# Interface mutations in a minibinder against a DUF1653 domain-containing protein

The starting design is an 89-residue minibinder modelled against a DUF1653 domain-containing protein, with its first and third strands each pairing with a target strand. All structures and binding effects described here are computed predictions, not experimental observations.

Target sequence: MIDAEPRPGRYRHFKGGLYEVVDHARHSETQEWLVVYRALYGEGGLWVRPRAMFLESVEHQGVRVPRFARIEDSPESTDSPGDSKKFG

Starting design: SRLRRAIRILERRLRRPSPASIRRLIEMIARGEVPGIRLVKVTMRSGRTYLALQDTEADEVFFLLGGSFAEQVRAFQAFLAYLRERLAQ

The two are predicted to dock like this:
């Protein structure tokens, strides 16, 4: 499959953590597509998650928001004084 | 708790990691001796396969083990940090 949703790039998890999608992989037993990504803190071990779960919306504080929202590559003032790592 | 037990096992094996200690940790997980964690195999688009760690008690979060010793240590350390965050919640 060549359509690569989610596209490589930076994403913000709905709890505030920043991540970078770097590739896709296939679960050898179930054939499910997985998103390969890393946290943008530390040396960044690689994480994987089912593509469907990466792309879904979740309910957060009474509002449905994307679990991961793409961040455009622009130098804007986006600060989060209370940044925290989130998992999913 | 099962989560605390898993964390203690990882901490012990990662204190001074060596190829042998990482191999033993992988074997422990494969035998089901680390609660709430399993190994799964994933295939990259290149066709290359890797072992990944799955947290069986959460929403199918996986961590990708690399092919080298250094990559494997990094993956286990990231997974330990993730489990510690889960415990704090």
């Amino acid at each position: 499959m060549i359509d690569a949703e989610p596209r490589p790039g930076r994403y913000r998890h709905f709890k505030g953590g920043l991540y970078e999608v770097v590739d896709h992989a296939r679960h050898s037993e179930t054939q499910e597509w997985l998103v390969v990504y890393r946290a943008l803190y530390g040396e960044g071990g690689l994480w994987v998650r089912p593509r469907a779960m990466f792309l879904e919306s979740v309910e957060h504080q009474g509002v449905r928001v994307p679990r991961f929202a793409r961040i455009e590559d622009s130098p804007e003032s986006t600060d989060s004084p209370g940044d925290s790592k989130k998992f999913g | 708790s099962r989560l605390r037990r898993a964390i203690r096992i990882l901490e012990r094996r990662l204190r001074r990691p060596s190829p042998a200690s990482i191999r033993r940790l992988i074997e422990m997980i494969a035998r089901g001796e680390v609660p709430g964690i399993r190994l799964v195999k994933v295939t990259m688009r290149s066709g290359r396969t890797y072992l990944a760690l799955q947290d069986t008690e959460a929403d199918e979060v996986f961590f990708l083990l690399g092919g080298s010793f250094a990559e494997q240590v990094r993956a286990f350390q990231a997974f330990l940090a993730y489990l510690r965050e889960r415990l704090a919640q």

On the binder's first strand, Lys41 and Thr43 form backbone hydrogen bonds with target Ser28 and Arg26, respectively, while Val42 rests against target Leu34. On its third strand, Phe62 and Leu64 pair with the backbones of target Val48 and Leu46, and Phe63 lies against target Trp47. Binder Arg74, on the third helix, reaches target Gly45.

Each variant is made from and compared with the template, the best design up to that point. Mutations always refer to the binder.

## K41P

Lys41, in the first strand, touches target Ser28 and pairs with its backbone. Proline here is predicted to be neutral, and the template is unchanged. Pro41 keeps the pairing, adds another hydrogen bond to target Ser28 and reaches target Glu29. Proline has no amide hydrogen, so its tolerance suggests that the pairing relies on this residue's carbonyl.

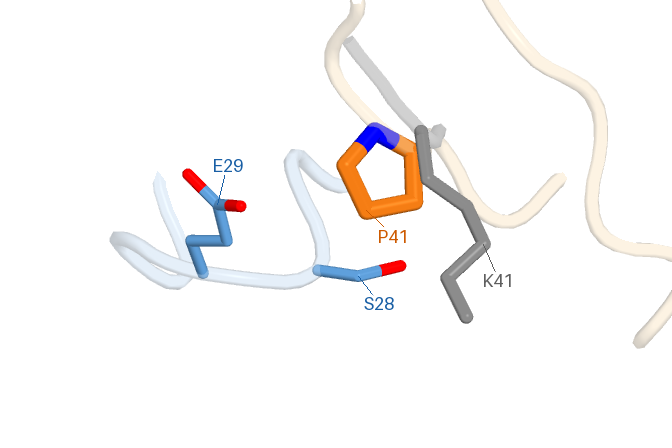
K41P beside target Ser28 and Glu29, with the old side chain gray, the new one orange and target residues blue. Dashes in these pictures mark polar contacts in a single prediction; a bond that most other predictions lack is treated as absent in the text.

## V42W+E85L

Val42 sits against target Leu34, whereas Glu85, on the third helix, has no consistent partner on the target. Computed binding goes down, and the pair is dropped. The variant cannot be placed reliably on the target. Tryptophan may be too bulky for the space beside target Leu34, but the two mutations' effects cannot be separated.

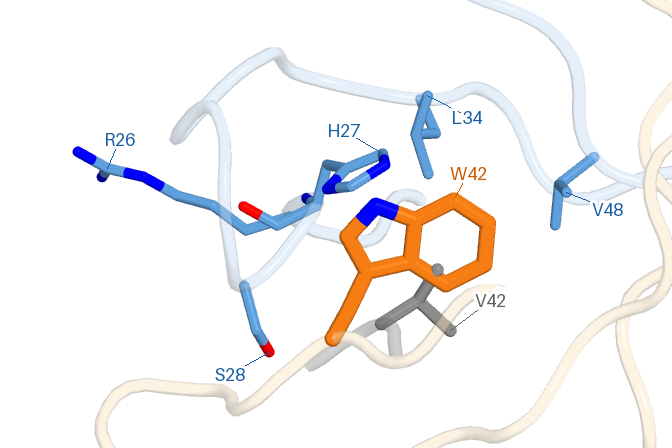
V42W, with the variant overlaid on the template's pose, near target His27, Leu34 and Val48.

## V42D

Aspartate replaces the same valine next to target Leu34, this time as a lone mutation. The variant is expected to be a weaker binder, so Val42 stays. No dependable binding geometry emerges. Aspartate is close to valine in size, which points to the cost of burying a charge against a nonpolar surface.

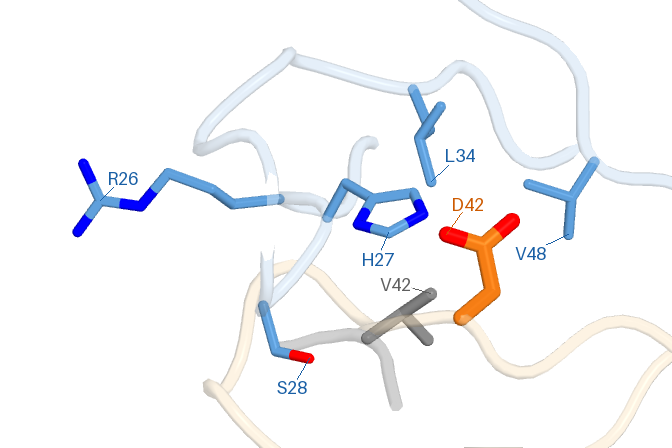
V42D among target Arg26, His27, Ser28, Leu34 and Val48.

## V61P

Val61, in the loop leading into the third strand, only grazes target Val48 and Arg49. Computed binding goes up with proline, and this variant becomes the template. Pro61 rests against target Trp47 and Arg49. Its ring may fit this surface more closely while restraining the loop just before the strands pair.

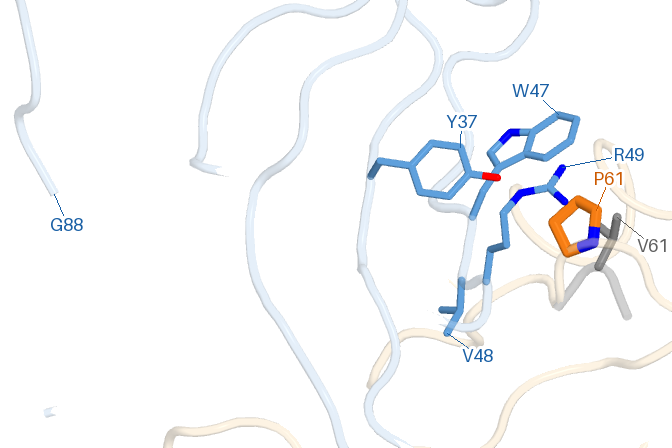
V61P near target Trp47, Val48 and Arg49.

## F62Y

Phe62, in the third strand, contacts target His27 and Val48 and pairs with the latter's backbone. Adding a hydroxyl is predicted to be harmless but brings no gain, so the template stands. Tyr62 retains the interactions with target Val48 but not His27, and binder Arg45 loses a backbone hydrogen bond to target His24. The two aromatic side chains appear to suit the site about equally.

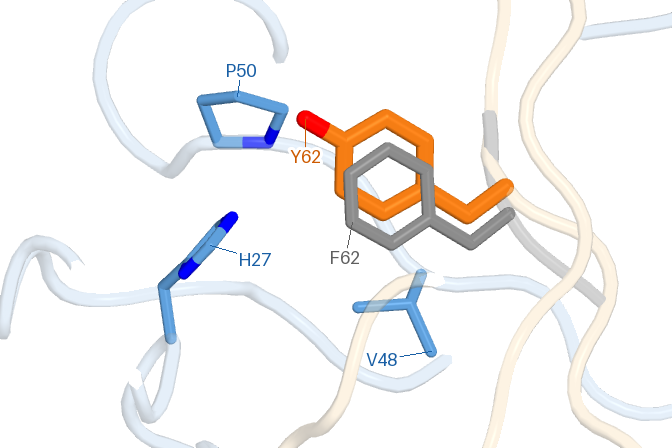
F62Y beside target His27, Val48 and Pro50.

## V40S+P61V

Val40, in the first strand, leans on target His27, and Pro61 lies against target Trp47 and Arg49. Introducing serine and restoring valine leaves computed binding about level, and the template keeps Val40 and Pro61. Ser40 only brushes target His27, while Val61 holds target Trp47 without Arg49. Elsewhere, binder Tyr82 gains contact with target Trp47, and binder Lys41 loses its packing against target Ser28. These shifts do not clearly explain why giving up proline costs nothing here; its benefit may depend on context.

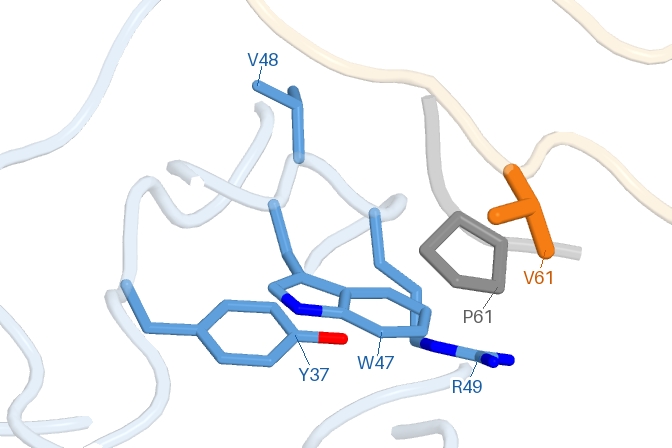
P61V near target Tyr37, Trp47, Val48 and Arg49.

## F62M

Methionine replaces the Phe62 ring that lies against target His27 and Val48. The calculation strongly favors this mutation, which is carried into the template. Met62 preserves the backbone pairing and side-chain contact with target Val48 and, in this model, touches target Leu34. A flexible, unbranched nonpolar chain probably settles into this hydrophobic patch more easily than a rigid ring.

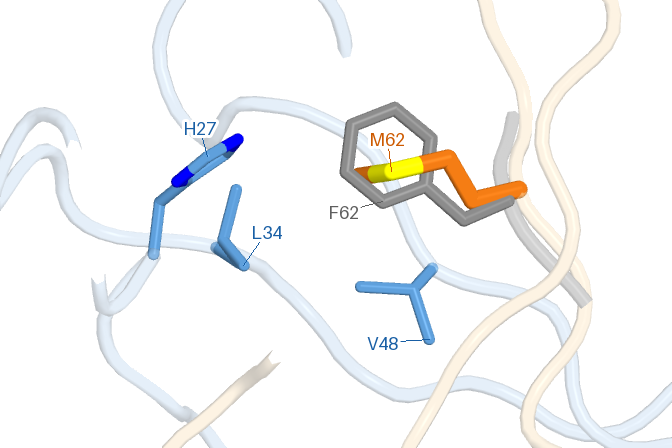
F62M with target His27, Leu34 and Val48.

## K41P+F63A

Lys41 is hydrogen-bonded to target Ser28, and Phe63, in the third strand, meets target Trp47. Together the mutations are predicted to be beneficial, and both enter the template. Pro41 adds contact with target Glu29, and binder Val42 and Thr43 gain hydrogen bonds involving target Ser28. Ala63 still touches target Trp47, now joined by binder Phe79. The smaller residue may let the third helix close around the tryptophan. K41P alone is neutral on an earlier template, which hints at a role for F63A without isolating it.

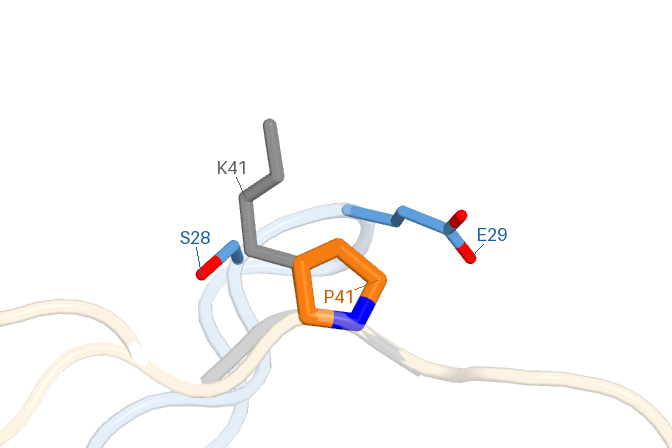
K41P, from the double mutant, beside target Ser28 and Glu29.

## L64I

Leu64, in the third strand, pairs with the backbone of target Leu46 and nestles against target Leu46 and Val48. Its isomer is predicted to be deleterious and is not kept. Ile64 retains those contacts, but binder Val42 and Thr43 lose backbone hydrogen bonds to target Ser28, and binder Pro61 leaves target Arg49. A new salt bridge from binder Glu60 to that arginine evidently does not compensate. Branching next to the backbone may shift how the binder sits.

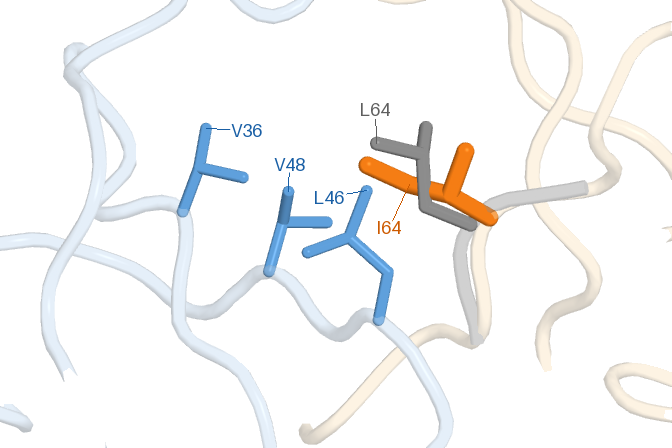
L64I near target Val36, Leu46 and Val48.

## M62R

In the template, Met62 engages target Val48 through both backbone and side chain. With arginine, computed binding goes down, so methionine remains. Arg62 keeps both interactions and extends to target Pro50, while binder Arg74 loses contact with target Gly44. Arginine's aliphatic stem may partly imitate methionine, but its charge probably suits the nonpolar surroundings poorly.

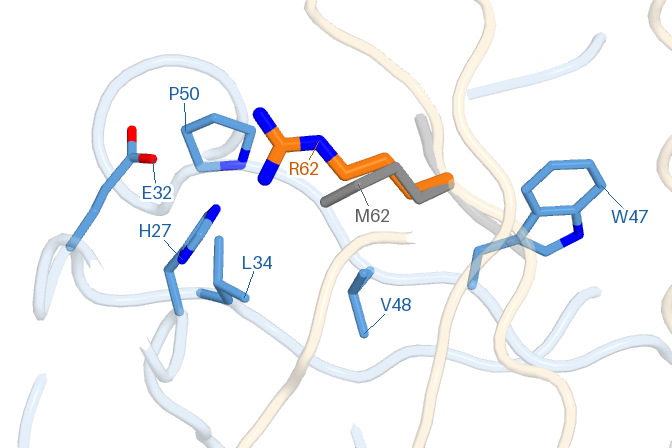
M62R among target His27, Glu32, Leu34, Val48 and Pro50.

## A81I

Ala81, on the third helix, makes only glancing contact with target Phe87. The calculation is indifferent to isoleucine, and the template is retained. Ile81 finds no lasting partner, suggesting that the extra bulk lies outside the interface. Binder Val42 loses its bond to target Ser28 and binder Arg74 its contact with target Gly44, without evident cost.

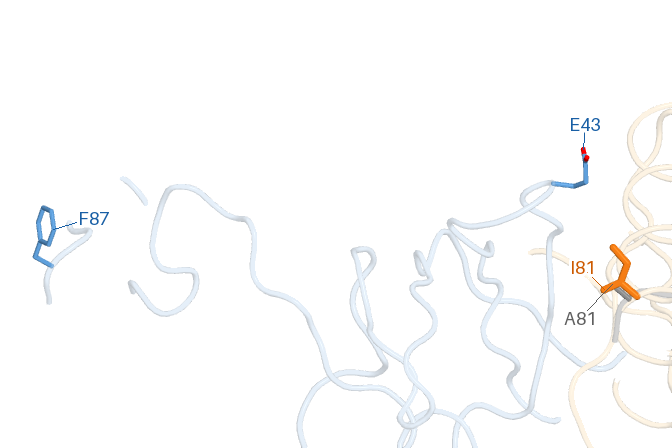
A81I with target Glu43 and Phe87.

## M62V

Valine replaces Met62, the strand partner of target Val48. This variant is expected to be a much weaker binder and is discarded. Val62 touches target Trp47 instead, giving up both the packing and the backbone bond with target Val48. Binder Val42 and Thr43 also lose hydrogen bonds to target Ser28. A short, branched side chain probably cannot fill the site, unsettling the strand pairing.

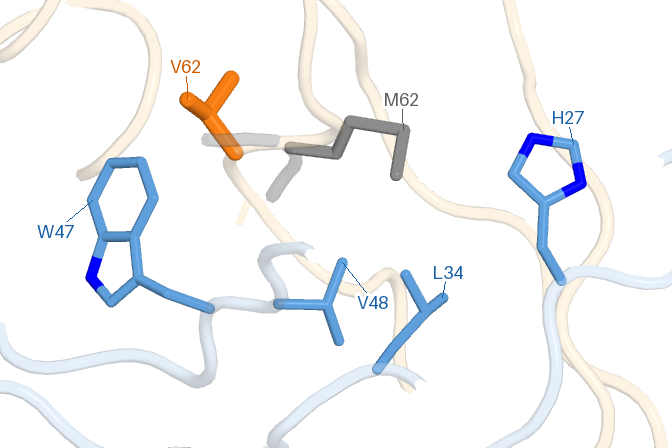
M62V near target His27, Leu34, Trp47 and Val48.

## E85D

Glu85, near the end of the third helix, rests against target Phe87 in the current template. Shortening it to aspartate is predicted to be neutral, and glutamate stays. Asp85 makes the same contact, so side-chain length seems to matter little at this edge of the interface.

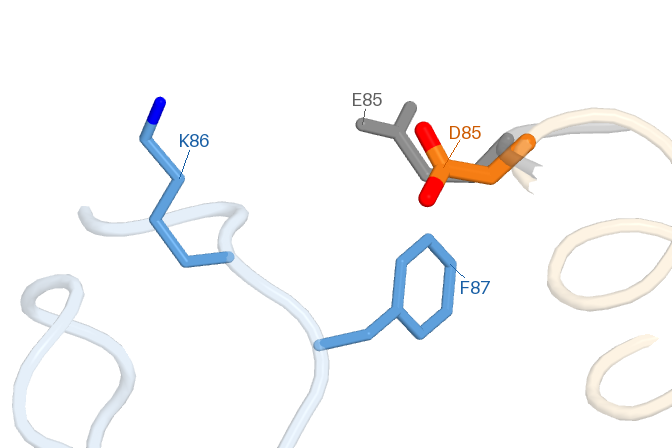
E85D beside target Lys86 and Phe87.

## V42E+A63L

Val42 contacts target Leu34 and hydrogen-bonds to target Ser28, while Ala63 touches target Trp47. Computed binding goes down sharply, and neither mutation is kept. The model yields no trustworthy arrangement of the complex. Glutamate could bury a charge, as proposed for V42D, and leucine could crowd the tryptophan, but their individual shares are unknown.

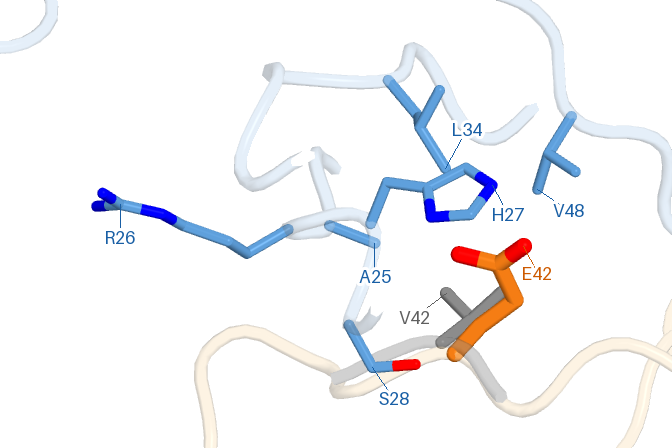
V42E among target His27, Ser28, Leu34 and Val48.

## L64S

Serine takes the place of Leu64, which covers target Leu46 and Val48. The mutation is predicted to be very harmful, leaving the template as it is. Ser64 still pairs with and touches target Leu46 but no longer reaches target Val48, and binder Val42 and Thr43 lose bonds to target Ser28. Backbone pairing apparently needs the support of a substantial hydrophobic side chain here.

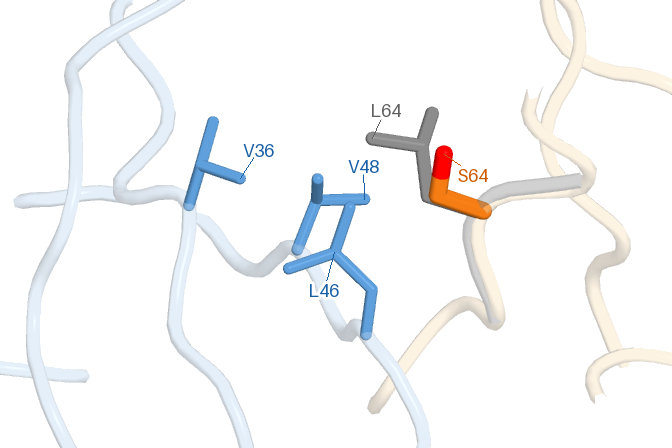
L64S near target Val36, Leu46 and Val48.

## R45T

Arg45, in the loop after the first strand, skims target Asp23 and His24. Computed binding is essentially unchanged with threonine, which is not carried forward. Thr45 hydrogen-bonds to target Asp23 and contacts target His24, while binder Val42 loses its bond to target Ser28. The new hydrogen bond may gain little because it competes with water.

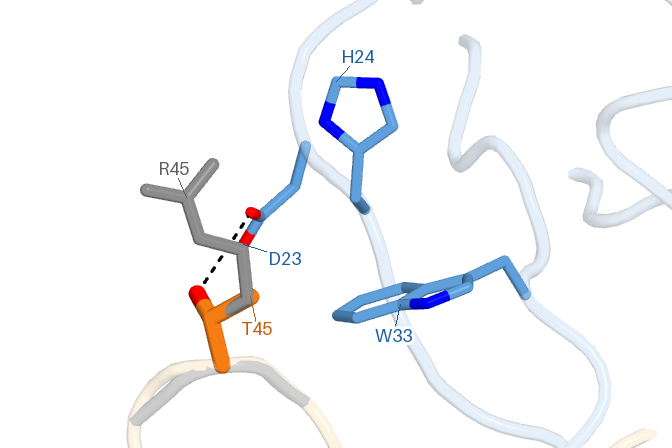
R45T with target Asp23, His24 and Trp33.

## L64Y

Tyrosine puts an aromatic ring where Leu64 meets target Leu46 and Val48. It is disfavored by the calculation, and leucine is retained. Tyr64 preserves both contacts and the backbone bond, although binder Arg74 parts from target Gly44. The contacts alone do not explain the decline; the larger, flat ring may simply fit less well.

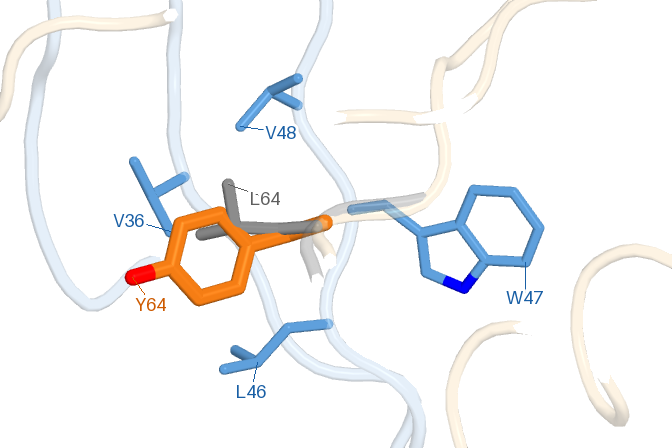
L64Y near target Val36, Leu46, Trp47 and Val48.

## K41P+V61P+F62M+F63A

The best design overall carries these four mutations and is expected to be a much stronger binder than the starting design. Its interface is modelled with confidence.

Final design: SRLRRAIRILERRLRRPSPASIRRLIEMIARGEVPGIRLVPVTMRSGRTYLALQDTEADEPMALLGGSFAEQVRAFQAFLAYLRERLAQ

Both strand pairings persist. Binder Pro61, Ala63, Phe79 and Tyr82 gather around target Trp47. At the margins, binder Arg38 forms a salt bridge with target Glu29, binder Arg74 hydrogen-bonds to the backbone of target Glu43, and binder Tyr82 and Glu85 contact target Phe87.

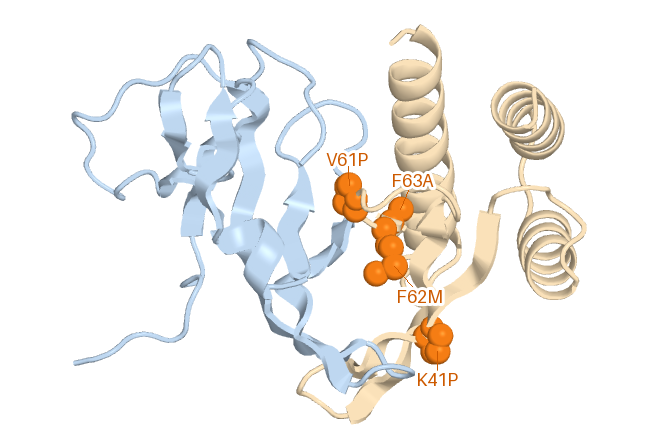
The final complex, with the target pale blue, the binder pale orange and side chains that differ from the start as orange spheres.

The predictions favor a binder that pairs its backbone with target Arg26 and Ser28 on one side and Leu46 and Val48 on the other, supported by well-fitted nonpolar side chains at binder positions 42, 62 and 64. Among the residues tried, valine is preferred at 42, flexible methionine at 62 and leucine at 64. Beside target Trp47, the favored design has proline at binder position 61 and alanine at 63, although the former's benefit may depend on context and the latter's is seen only together with Pro41.

The calculations argue against aspartate at binder position 42, and probably glutamate or great bulk as well. They also disfavor aromatic, charged or short branched replacements for Met62, and small polar, β-branched or aromatic replacements for Leu64. The single mutations tried at binder positions 41, 45, 81 and 85 make little predicted difference, so the fit of the nonpolar core appears to matter more than added contacts at the rim.